Designing a minibinder against a response regulator receiver domain

The target is a response regulator receiver domain-containing protein from Pseudomonadota.

Target sequence: MPMDASPNHVARLTGKRVLVVEDEALVSMLIEDELRDAGAEVVGPAISVDDALRLVETAATAGGISAAVLDINLDGQHVAPVADQLAALNVPFLFATGYGANYDVGGHGAVPVVQKPFDLEQLVATVEALACASTRR

Starting minibinder sequence: PLQVYALARDGILLMQVTDKKGNKYRVTEDVKVDESLDTLPIPESVVERMAELIGSESVYEQLSKMKLKRAKSGGSYYLVGEINQ

Predicted starting complex, target first:
């Protein structure tokens, strides 16, 4: 399967499936567009904790999830149950947060946090680092 | 600072501003896009409505200077930024 690309044009997330959990449609669309531009397949987006938990379960039987972007505040719901399930499946993830960076993240304090409004290139770079970390070690 | 997001796609502009308290202000409007341009200014009607919703002349002035940029994949324009109240 030939790939005609220079290093700067190689899709950074080709072959990766990235879960997006974000209840605000505009923000979700911006994240999805950037991830797809980088070659990723987007799982979701999920707009609630219940939707996200269902998608994680479904994806586990359909090729898995390479990394996840989790909005800490899903319409007033705490995202910790989703983070717990991803951790149990060894799926790396990051938290996206608004103002007030010190949210209770349910024991996931070592997980990367990206503060909104985030640089979309920085977001993709963080997802790439998460999705590719096991292959680099 | 206030978080600013905007997306123009399929002839529709969606814009959201979020303040430090978490209040969200949204404007949706039809937009005519000249796709030959690399940037798209925020339509004056959208800037006016957003400034009215927030109640700030400073918001009007700051949003009037911002522009959406063409998405790499094409077919849309977006803005991710900050303004001060």

None of these binders has been made or assayed, and every structure and binding effect described here is a computed prediction.

The first step, Leu14Ile + Tyr78Glu, is predicted to weaken binding, so the starting design remains the baseline. Binder Leu14, on strand 2, only grazes target Leu26, while binder Tyr78, on strand 6, rests against target Leu30 and Leu120. The variant cannot be placed reliably on the target, so its contacts are unknown. Trading an aromatic ring for a charge beside two leucines is a plausible cause, although the edits are not separated here.

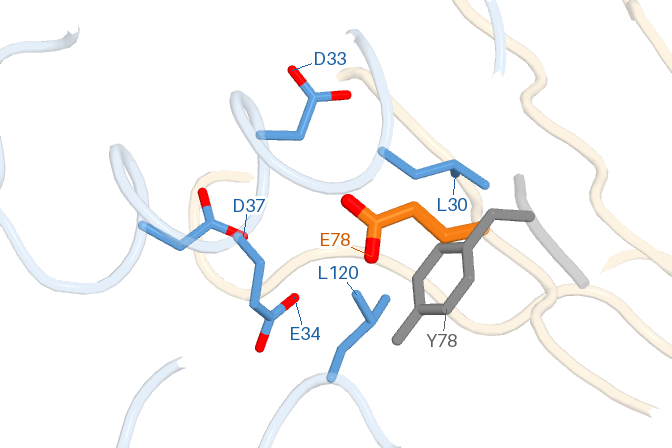
Binder Tyr78Glu near target Leu30, Asp33, Glu34, Asp37 and Leu120, with the old side chain in gray, the new one in orange and target residues in blue. The close-ups each come from a single predicted structure, whose polar contacts are dashed; some don't hold up in repeat predictions, and the text doesn't count them.

With Pro1Asn + Leu14Ile, computed binding is essentially unchanged, and the baseline stays. Binder Pro1 lies against target Tyr99 and makes a backbone hydrogen bond to it, whereas Asn1 holds no lasting contact. Ile14 brushes target Leu26 just as leucine does. Since isoleucine appears tolerated, Tyr78Glu becomes the likelier cause of the previous loss.

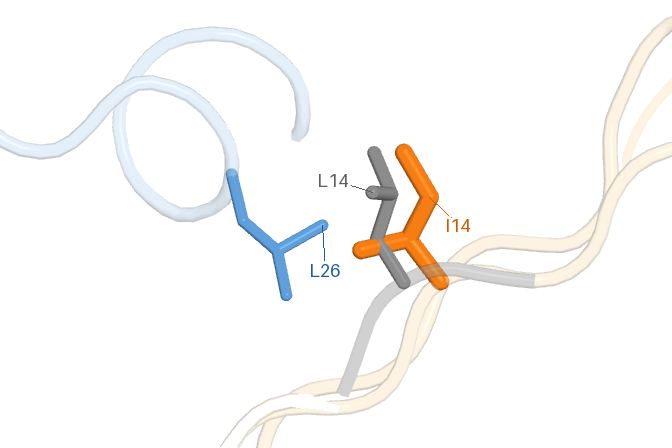
Binder Leu14Ile beside target Leu26.

Gln16Leu + Ser64Arg is predicted to strengthen binding greatly, and the variant becomes the baseline. On strand 2, binder Gln16 hydrogen-bonds to target Glu24. Leu16 packs against that residue instead, while binder Lys24 stops doing so. A glutamate has nonpolar carbons beneath its charged tip, and leucine may cover them well. Binder position 64, in helix 2, has no stable target contact before or after. The contacts point toward Leu16, but an indirect contribution from Arg64 cannot be excluded.

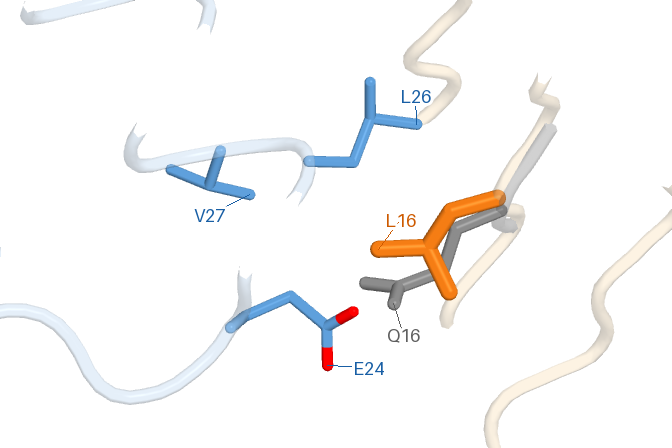
Binder Gln16Leu with target Glu24, Leu26 and Val27.

Glu82Leu is predicted to boost binding and is carried forward. Binder position 82, on strand 6, sits against target Pro117 with either side chain. Proline's ring offers a carboxylate no partner, so leucine is probably the better chemical match. The gain comes even though binder Pro1 no longer packs against target Tyr99.

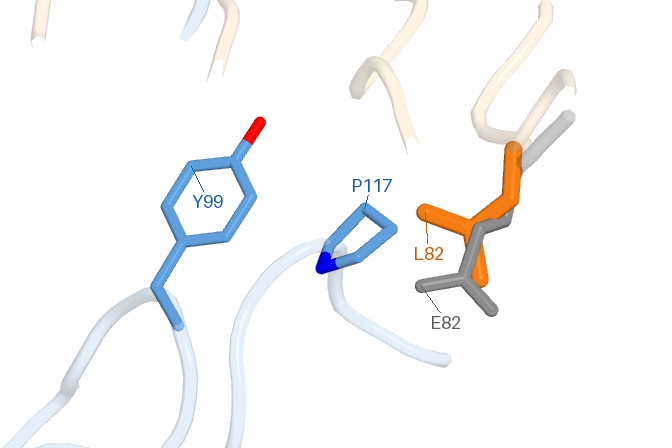
Binder Glu82Leu with target Tyr99 and Pro117.

Computed binding goes down sharply with Arg9Gln + Leu14Trp, and neither edit is kept. Binder Arg9, on strand 1, forms a salt bridge with target Asp33, which the neutral glutamine hardly reaches. Binder Leu14 by now lies against target Leu26 and Met29, and tryptophan meets the same residues. The lost charge pair, the extra bulk or both could be responsible.

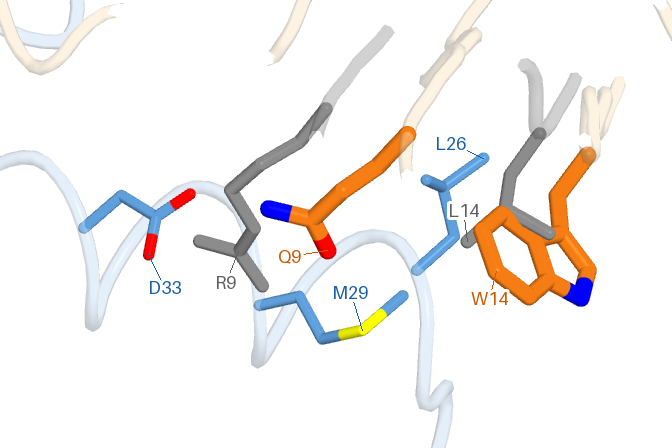
Binder Leu14Trp and Arg9Gln with target Leu26, Met29 and Asp33.

Ser73Ile + Tyr78Phe is computed to be strongly unfavorable, leaving the baseline in place. Binder Ser73, in a loop, only skims target Asp37 in this baseline, while isoleucine presses against both Asp33 and Asp37. Phe78 keeps the tyrosine's contacts with target Leu30 and Leu120. A nonpolar branch may shield the aspartates from water without replacing their hydrogen bonds, though the missing tyrosine hydroxyl could also matter.

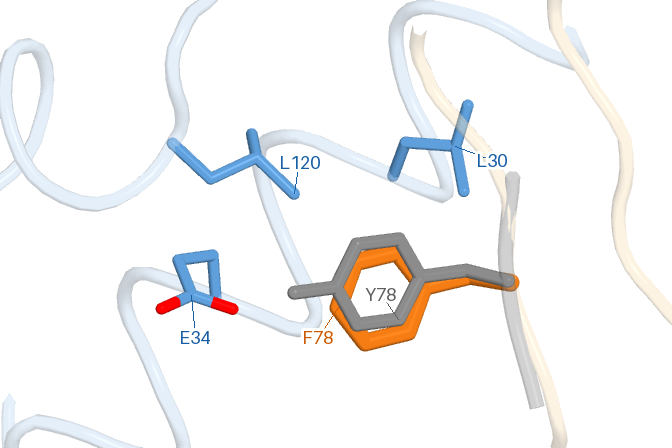
Binder Tyr78Phe with target Leu30, Glu34 and Leu120.

The variant carrying Ala71Lys + Val80Leu is predicted to bind more tightly and becomes the new baseline. Binder Ala71, in the same loop as Ser73, scarcely reaches target Asp37, but lysine forms salt bridges with both Glu34 and Asp37. On strand 6, binder Leu80 keeps valine's contacts with target Pro117, Phe118 and Leu120 and extends to Leu30, which binder Tyr78 gives up. One edit complements acidic surface and the other reaches further across hydrophobic surface, and either or both may supply the gain.

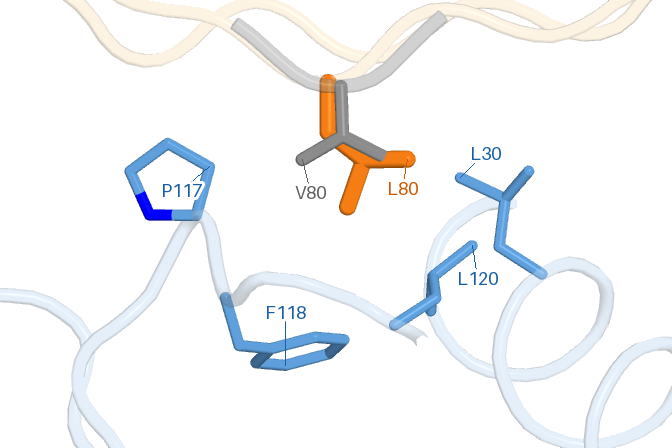
Binder Val80Leu with target Leu30, Pro117, Phe118 and Leu120.

Gln3Glu + Lys24Thr leaves predicted binding about where it was and is not adopted. Binder Gln3, on strand 1, hydrogen-bonds to the backbone of target Gly98 and Lys116. Glutamate bonds to the backbone of Tyr99 instead, while still lying against Tyr99, Lys116 and Pro117. On strand 3, binder Thr24 cannot keep lysine's salt bridge to target Glu24. Around target Tyr99, binder Pro1 and Leu82 gain packing, Lys20 loses it, and Pro1 and Thr18 lose backbone hydrogen bonds. These shifts may roughly cancel.

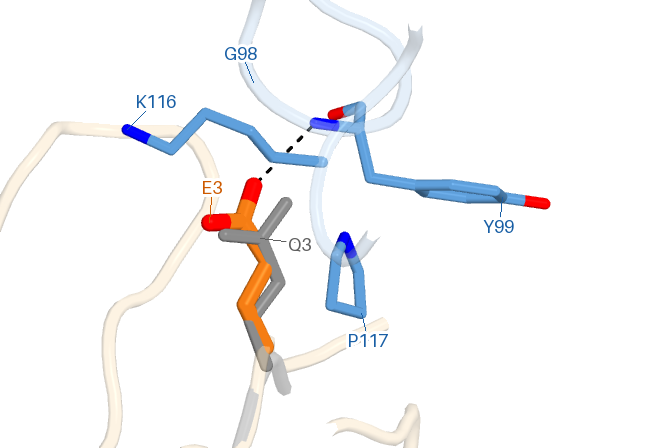
Binder Gln3Glu with target Gly98, Tyr99, Lys116 and Pro117.

Arg9Asn + Ser73Asp is predicted to diminish binding and is set aside. Binder Asn9 has no persistent target contact, so the salt bridge to target Asp33 disappears. Binder Ser73, which now hydrogen-bonds to target Asp37, becomes a negative charge close to that same aspartate. Binder Leu7 also slips off target Met29. Both edits make the binder more negative opposite an acidic stretch of helix, a likely reason for the decline.

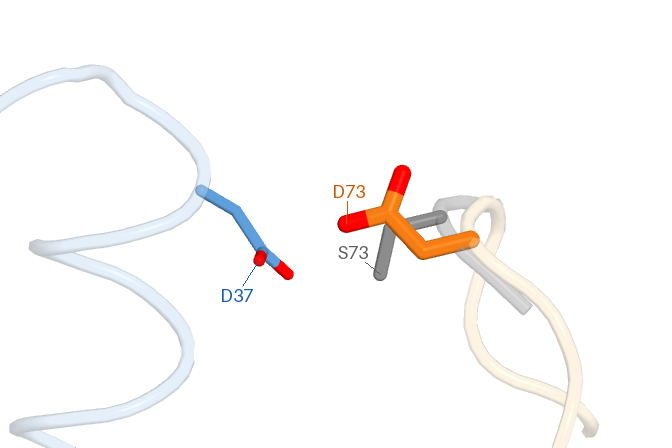
Binder Ser73Asp beside target Asp37.

With Tyr5Asp + Leu80Asn, the binder is predicted to bind far more weakly, and the baseline holds. Binder Tyr5, on strand 1, spans target Leu26, Val27, Leu30 and Pro117, of which aspartate retains only the leucines. Binder Asn80 exchanges all of leucine's packing for a hydrogen bond to the backbone of target Phe118, and binder Gln3 loses its bond to the backbone of target Lys116. The new hydrogen bond seems poor compensation for putting small polar groups on a hydrophobic patch.

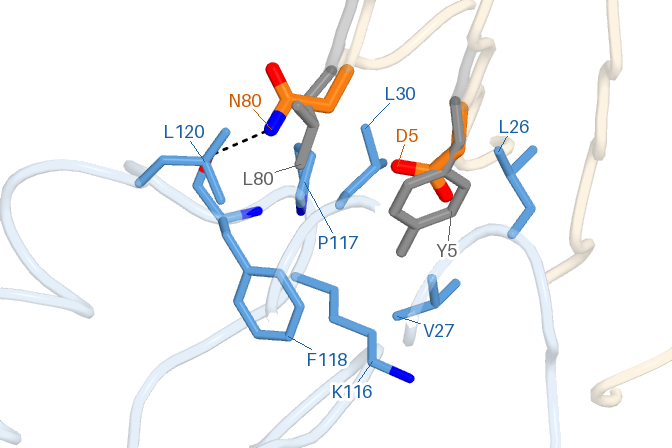
Binder Tyr5Asp and Leu80Asn with target Leu26, Val27, Leu30, Lys116, Pro117, Phe118 and Leu120.

Gly81Val is predicted to weaken binding severely and is dropped. Binder Gly81, on strand 6 between Leu80 and Leu82, has only slight contact with target Pro117. The valine variant yields no trustworthy bound arrangement, so contacts cannot explain the result. Glycine may be needed for its small size or its backbone freedom.

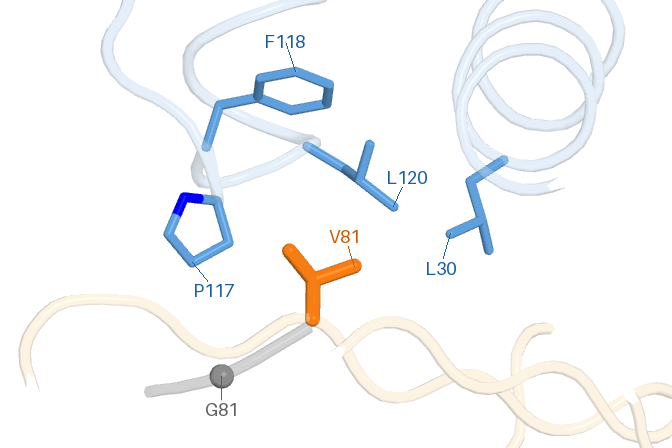
Binder Gly81Val, laid onto the earlier design's pose, with target Leu30, Pro117, Phe118 and Leu120.

For Leu7Tyr + Lys71Phe, computed binding goes down steeply, so the baseline is retained. On strand 1, binder Tyr7 keeps leucine's contacts with target Leu26, Met29 and Leu30 and adds packing and a hydrogen bond to Asp33. Binder Phe71 lies against target Leu30, Asp33, Glu34 and Leu120, but the lysine's salt bridges are gone. Binder Ser76 gains a hydrogen bond to target Asp33, binder Tyr78 replaces Leu80 against target Leu30, and binder Thr18 loses its backbone bond to target Tyr99. The added contacts may not make up for the lost charge pairing, or the rings may crowd the interface.

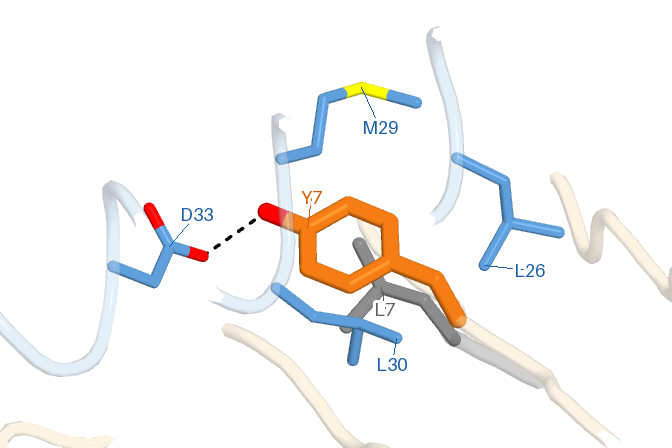
Binder Leu7Tyr with target Leu26, Met29, Leu30 and Asp33.

Arg9Asn + Leu16Tyr is predicted to diminish binding greatly and is not carried forward. Binder Asn9 again forfeits the salt bridge to target Asp33. Binder Tyr16 reaches beyond target Glu24 to Leu26 and Val27, while binder Gln3 loses its hydrogen bond to the backbone of target Lys116. The drop is larger than with Arg9Asn + Ser73Asp, hinting that tyrosine is too bulky here.

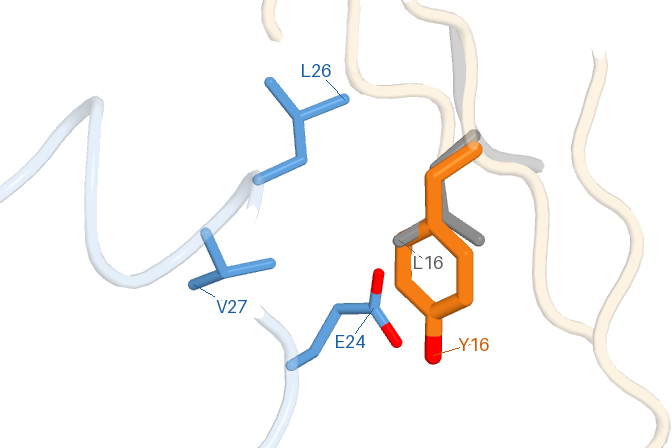
Binder Leu16Tyr with target Glu24, Leu26 and Val27.

Thr18Ile has no appreciable effect on predicted binding, and threonine stays. Binder Thr18, on strand 2, makes a backbone hydrogen bond with target Tyr99, whereas isoleucine only brushes that residue. Binder Leu2 picks up a backbone bond to Tyr99, and binder Gln3 loses its bond to target Lys116. This edge of the interface appears able to swap hydrogen bonds at little cost.

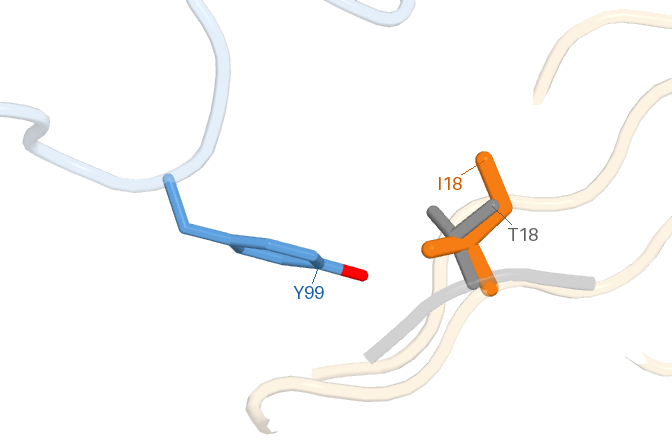
Binder Thr18Ile beside target Tyr99.

Tyr5Leu + Arg9Phe is computed to be highly unfavorable, and the baseline is unchanged. Binder Leu5 still covers target Leu26, Val27 and Leu30 but falls short of Pro117. Binder Phe9 leans on target Met29 instead of pairing with Asp33, although binder Lys71 picks up a salt bridge to that aspartate. Binder Leu80 also comes away from target Leu30, Pro117 and Phe118. Hydrophobicity alone may not suffice at position 5, where tyrosine's reach could help seat the neighboring residues, but the loss of Arg9 confounds that reading.

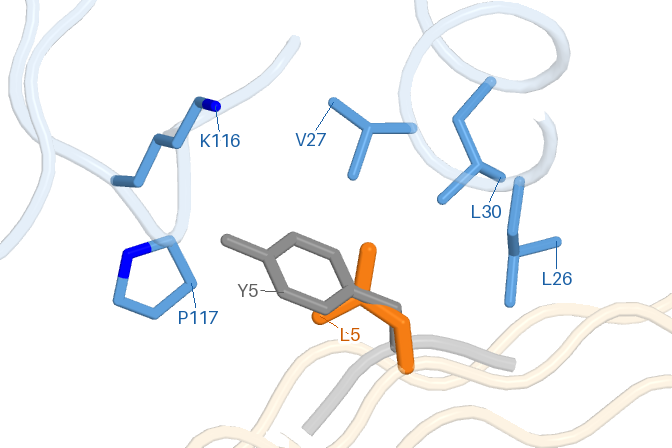
Binder Tyr5Leu with target Leu26, Val27, Leu30, Lys116 and Pro117.

Gln3Trp is predicted to weaken binding substantially and is discarded. Binder Trp3 lies against target Gly98, Tyr99, Lys116 and Pro117 and keeps the hydrogen bond to the Lys116 backbone, but not the one to Gly98. Binder Pro1 and Thr18 lose their backbone bonds to target Tyr99. Those bonds also vanish in the neutral Gln3Glu + Lys24Thr step, so the ring's bulk is the more likely problem.

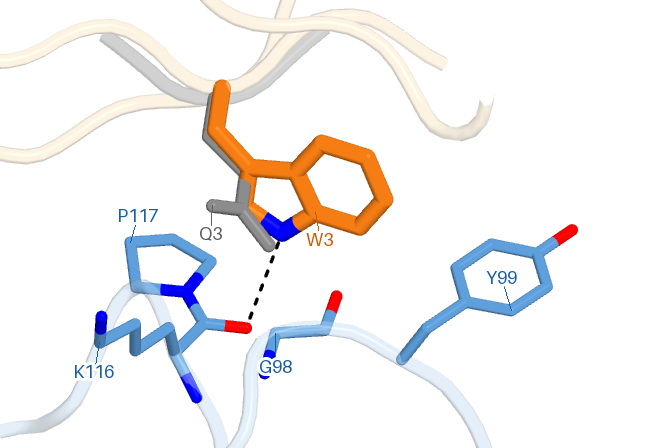
Binder Gln3Trp with target Gly98, Tyr99, Lys116 and Pro117.

With Leu7Met, computed binding holds steady, and the baseline keeps its leucine. Binder Met7 stays against target Met29 and Leu30 but lets go of Leu26, while binder Lys71 gains packing against target Asp33. A flexible nonpolar side chain of similar size seems to serve about equally well.

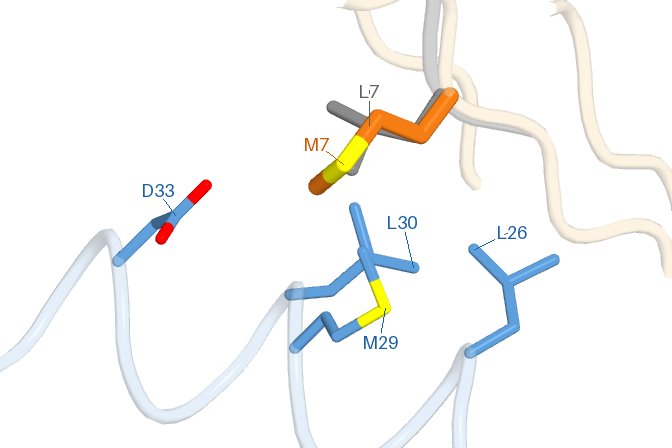
Binder Leu7Met with target Leu26, Met29, Leu30 and Asp33.

The Arg26Glu + Leu82Phe variant is predicted to bind more weakly and is not kept. Binder Arg26, on strand 3, forms a salt bridge with target Glu24, and glutamate puts a like charge there instead. Binder Phe82 makes only glancing contact with target Pro117, where leucine packs against it. Repulsion and poorer fit may both contribute.

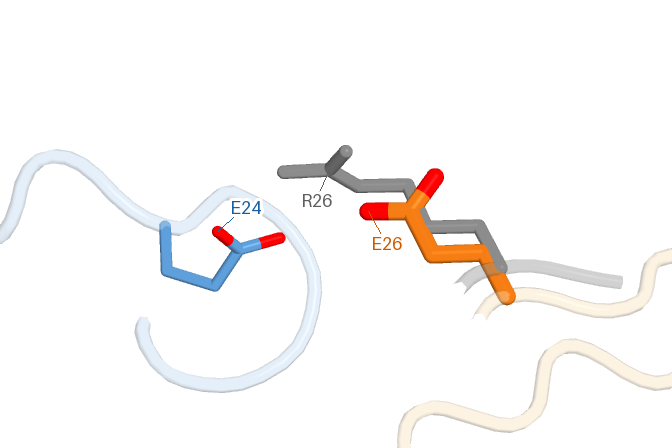
Binder Arg26Glu beside target Glu24.

The best design overall carries Gln16Leu + Ser64Arg + Ala71Lys + Val80Leu + Glu82Leu. It is predicted to bind far more tightly than the starting design, and its interface is modelled with confidence.

Final sequence: PLQVYALARDGILLMLVTDKKGNKYRVTEDVKVDESLDTLPIPESVVERMAELIGSESVYEQLRKMKLKRKKSGGSYYLLGLINQ

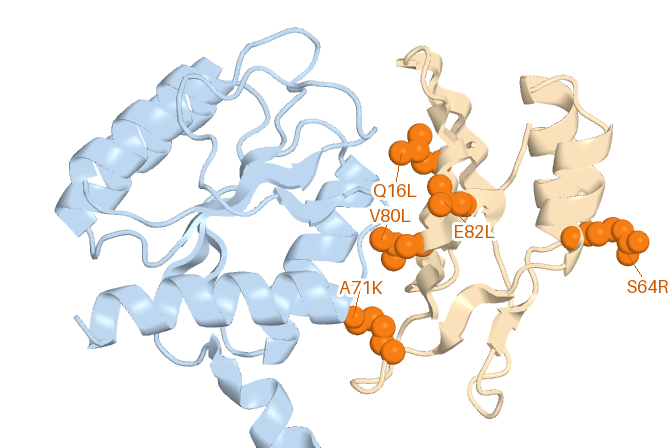
The whole final complex, with the target in pale blue, the binder in pale orange and the side chains that differ from the start as orange spheres.

The predictions favor a binder that covers the target's hydrophobic patch of Leu26, Val27, Met29, Leu30, Pro117, Phe118 and Leu120 with well-sized nonpolar side chains. On the binder, that means tyrosine at 5 and 78, leucine or methionine at 7, and leucine at 14, 80 and 82, with leucine at 16 against target Glu24. Around the patch, they favor positive charge facing the target's acids: binder Arg9 toward Asp33, Lys71 toward Glu34 and Asp37, and Arg26 toward Glu24, along with a small polar Ser73 beside Asp37. Binder Gln3 suits the target backbone at Gly98 and Lys116, and glycine is preferred at binder position 81. Binder positions 1, 18 and 24 appear more forgiving.

The predictions disfavor negative charge near the target's acids, small polar or charged groups on its hydrophobic patch, and larger aromatic rings at binder positions 3, 7, 14, 16, 71 and 82, even where they add contacts. Most of these preferences come from paired edits, so the evidence for individual positions is firmest for Leu82 over glutamate, Gly81 over valine and Gln3 over tryptophan.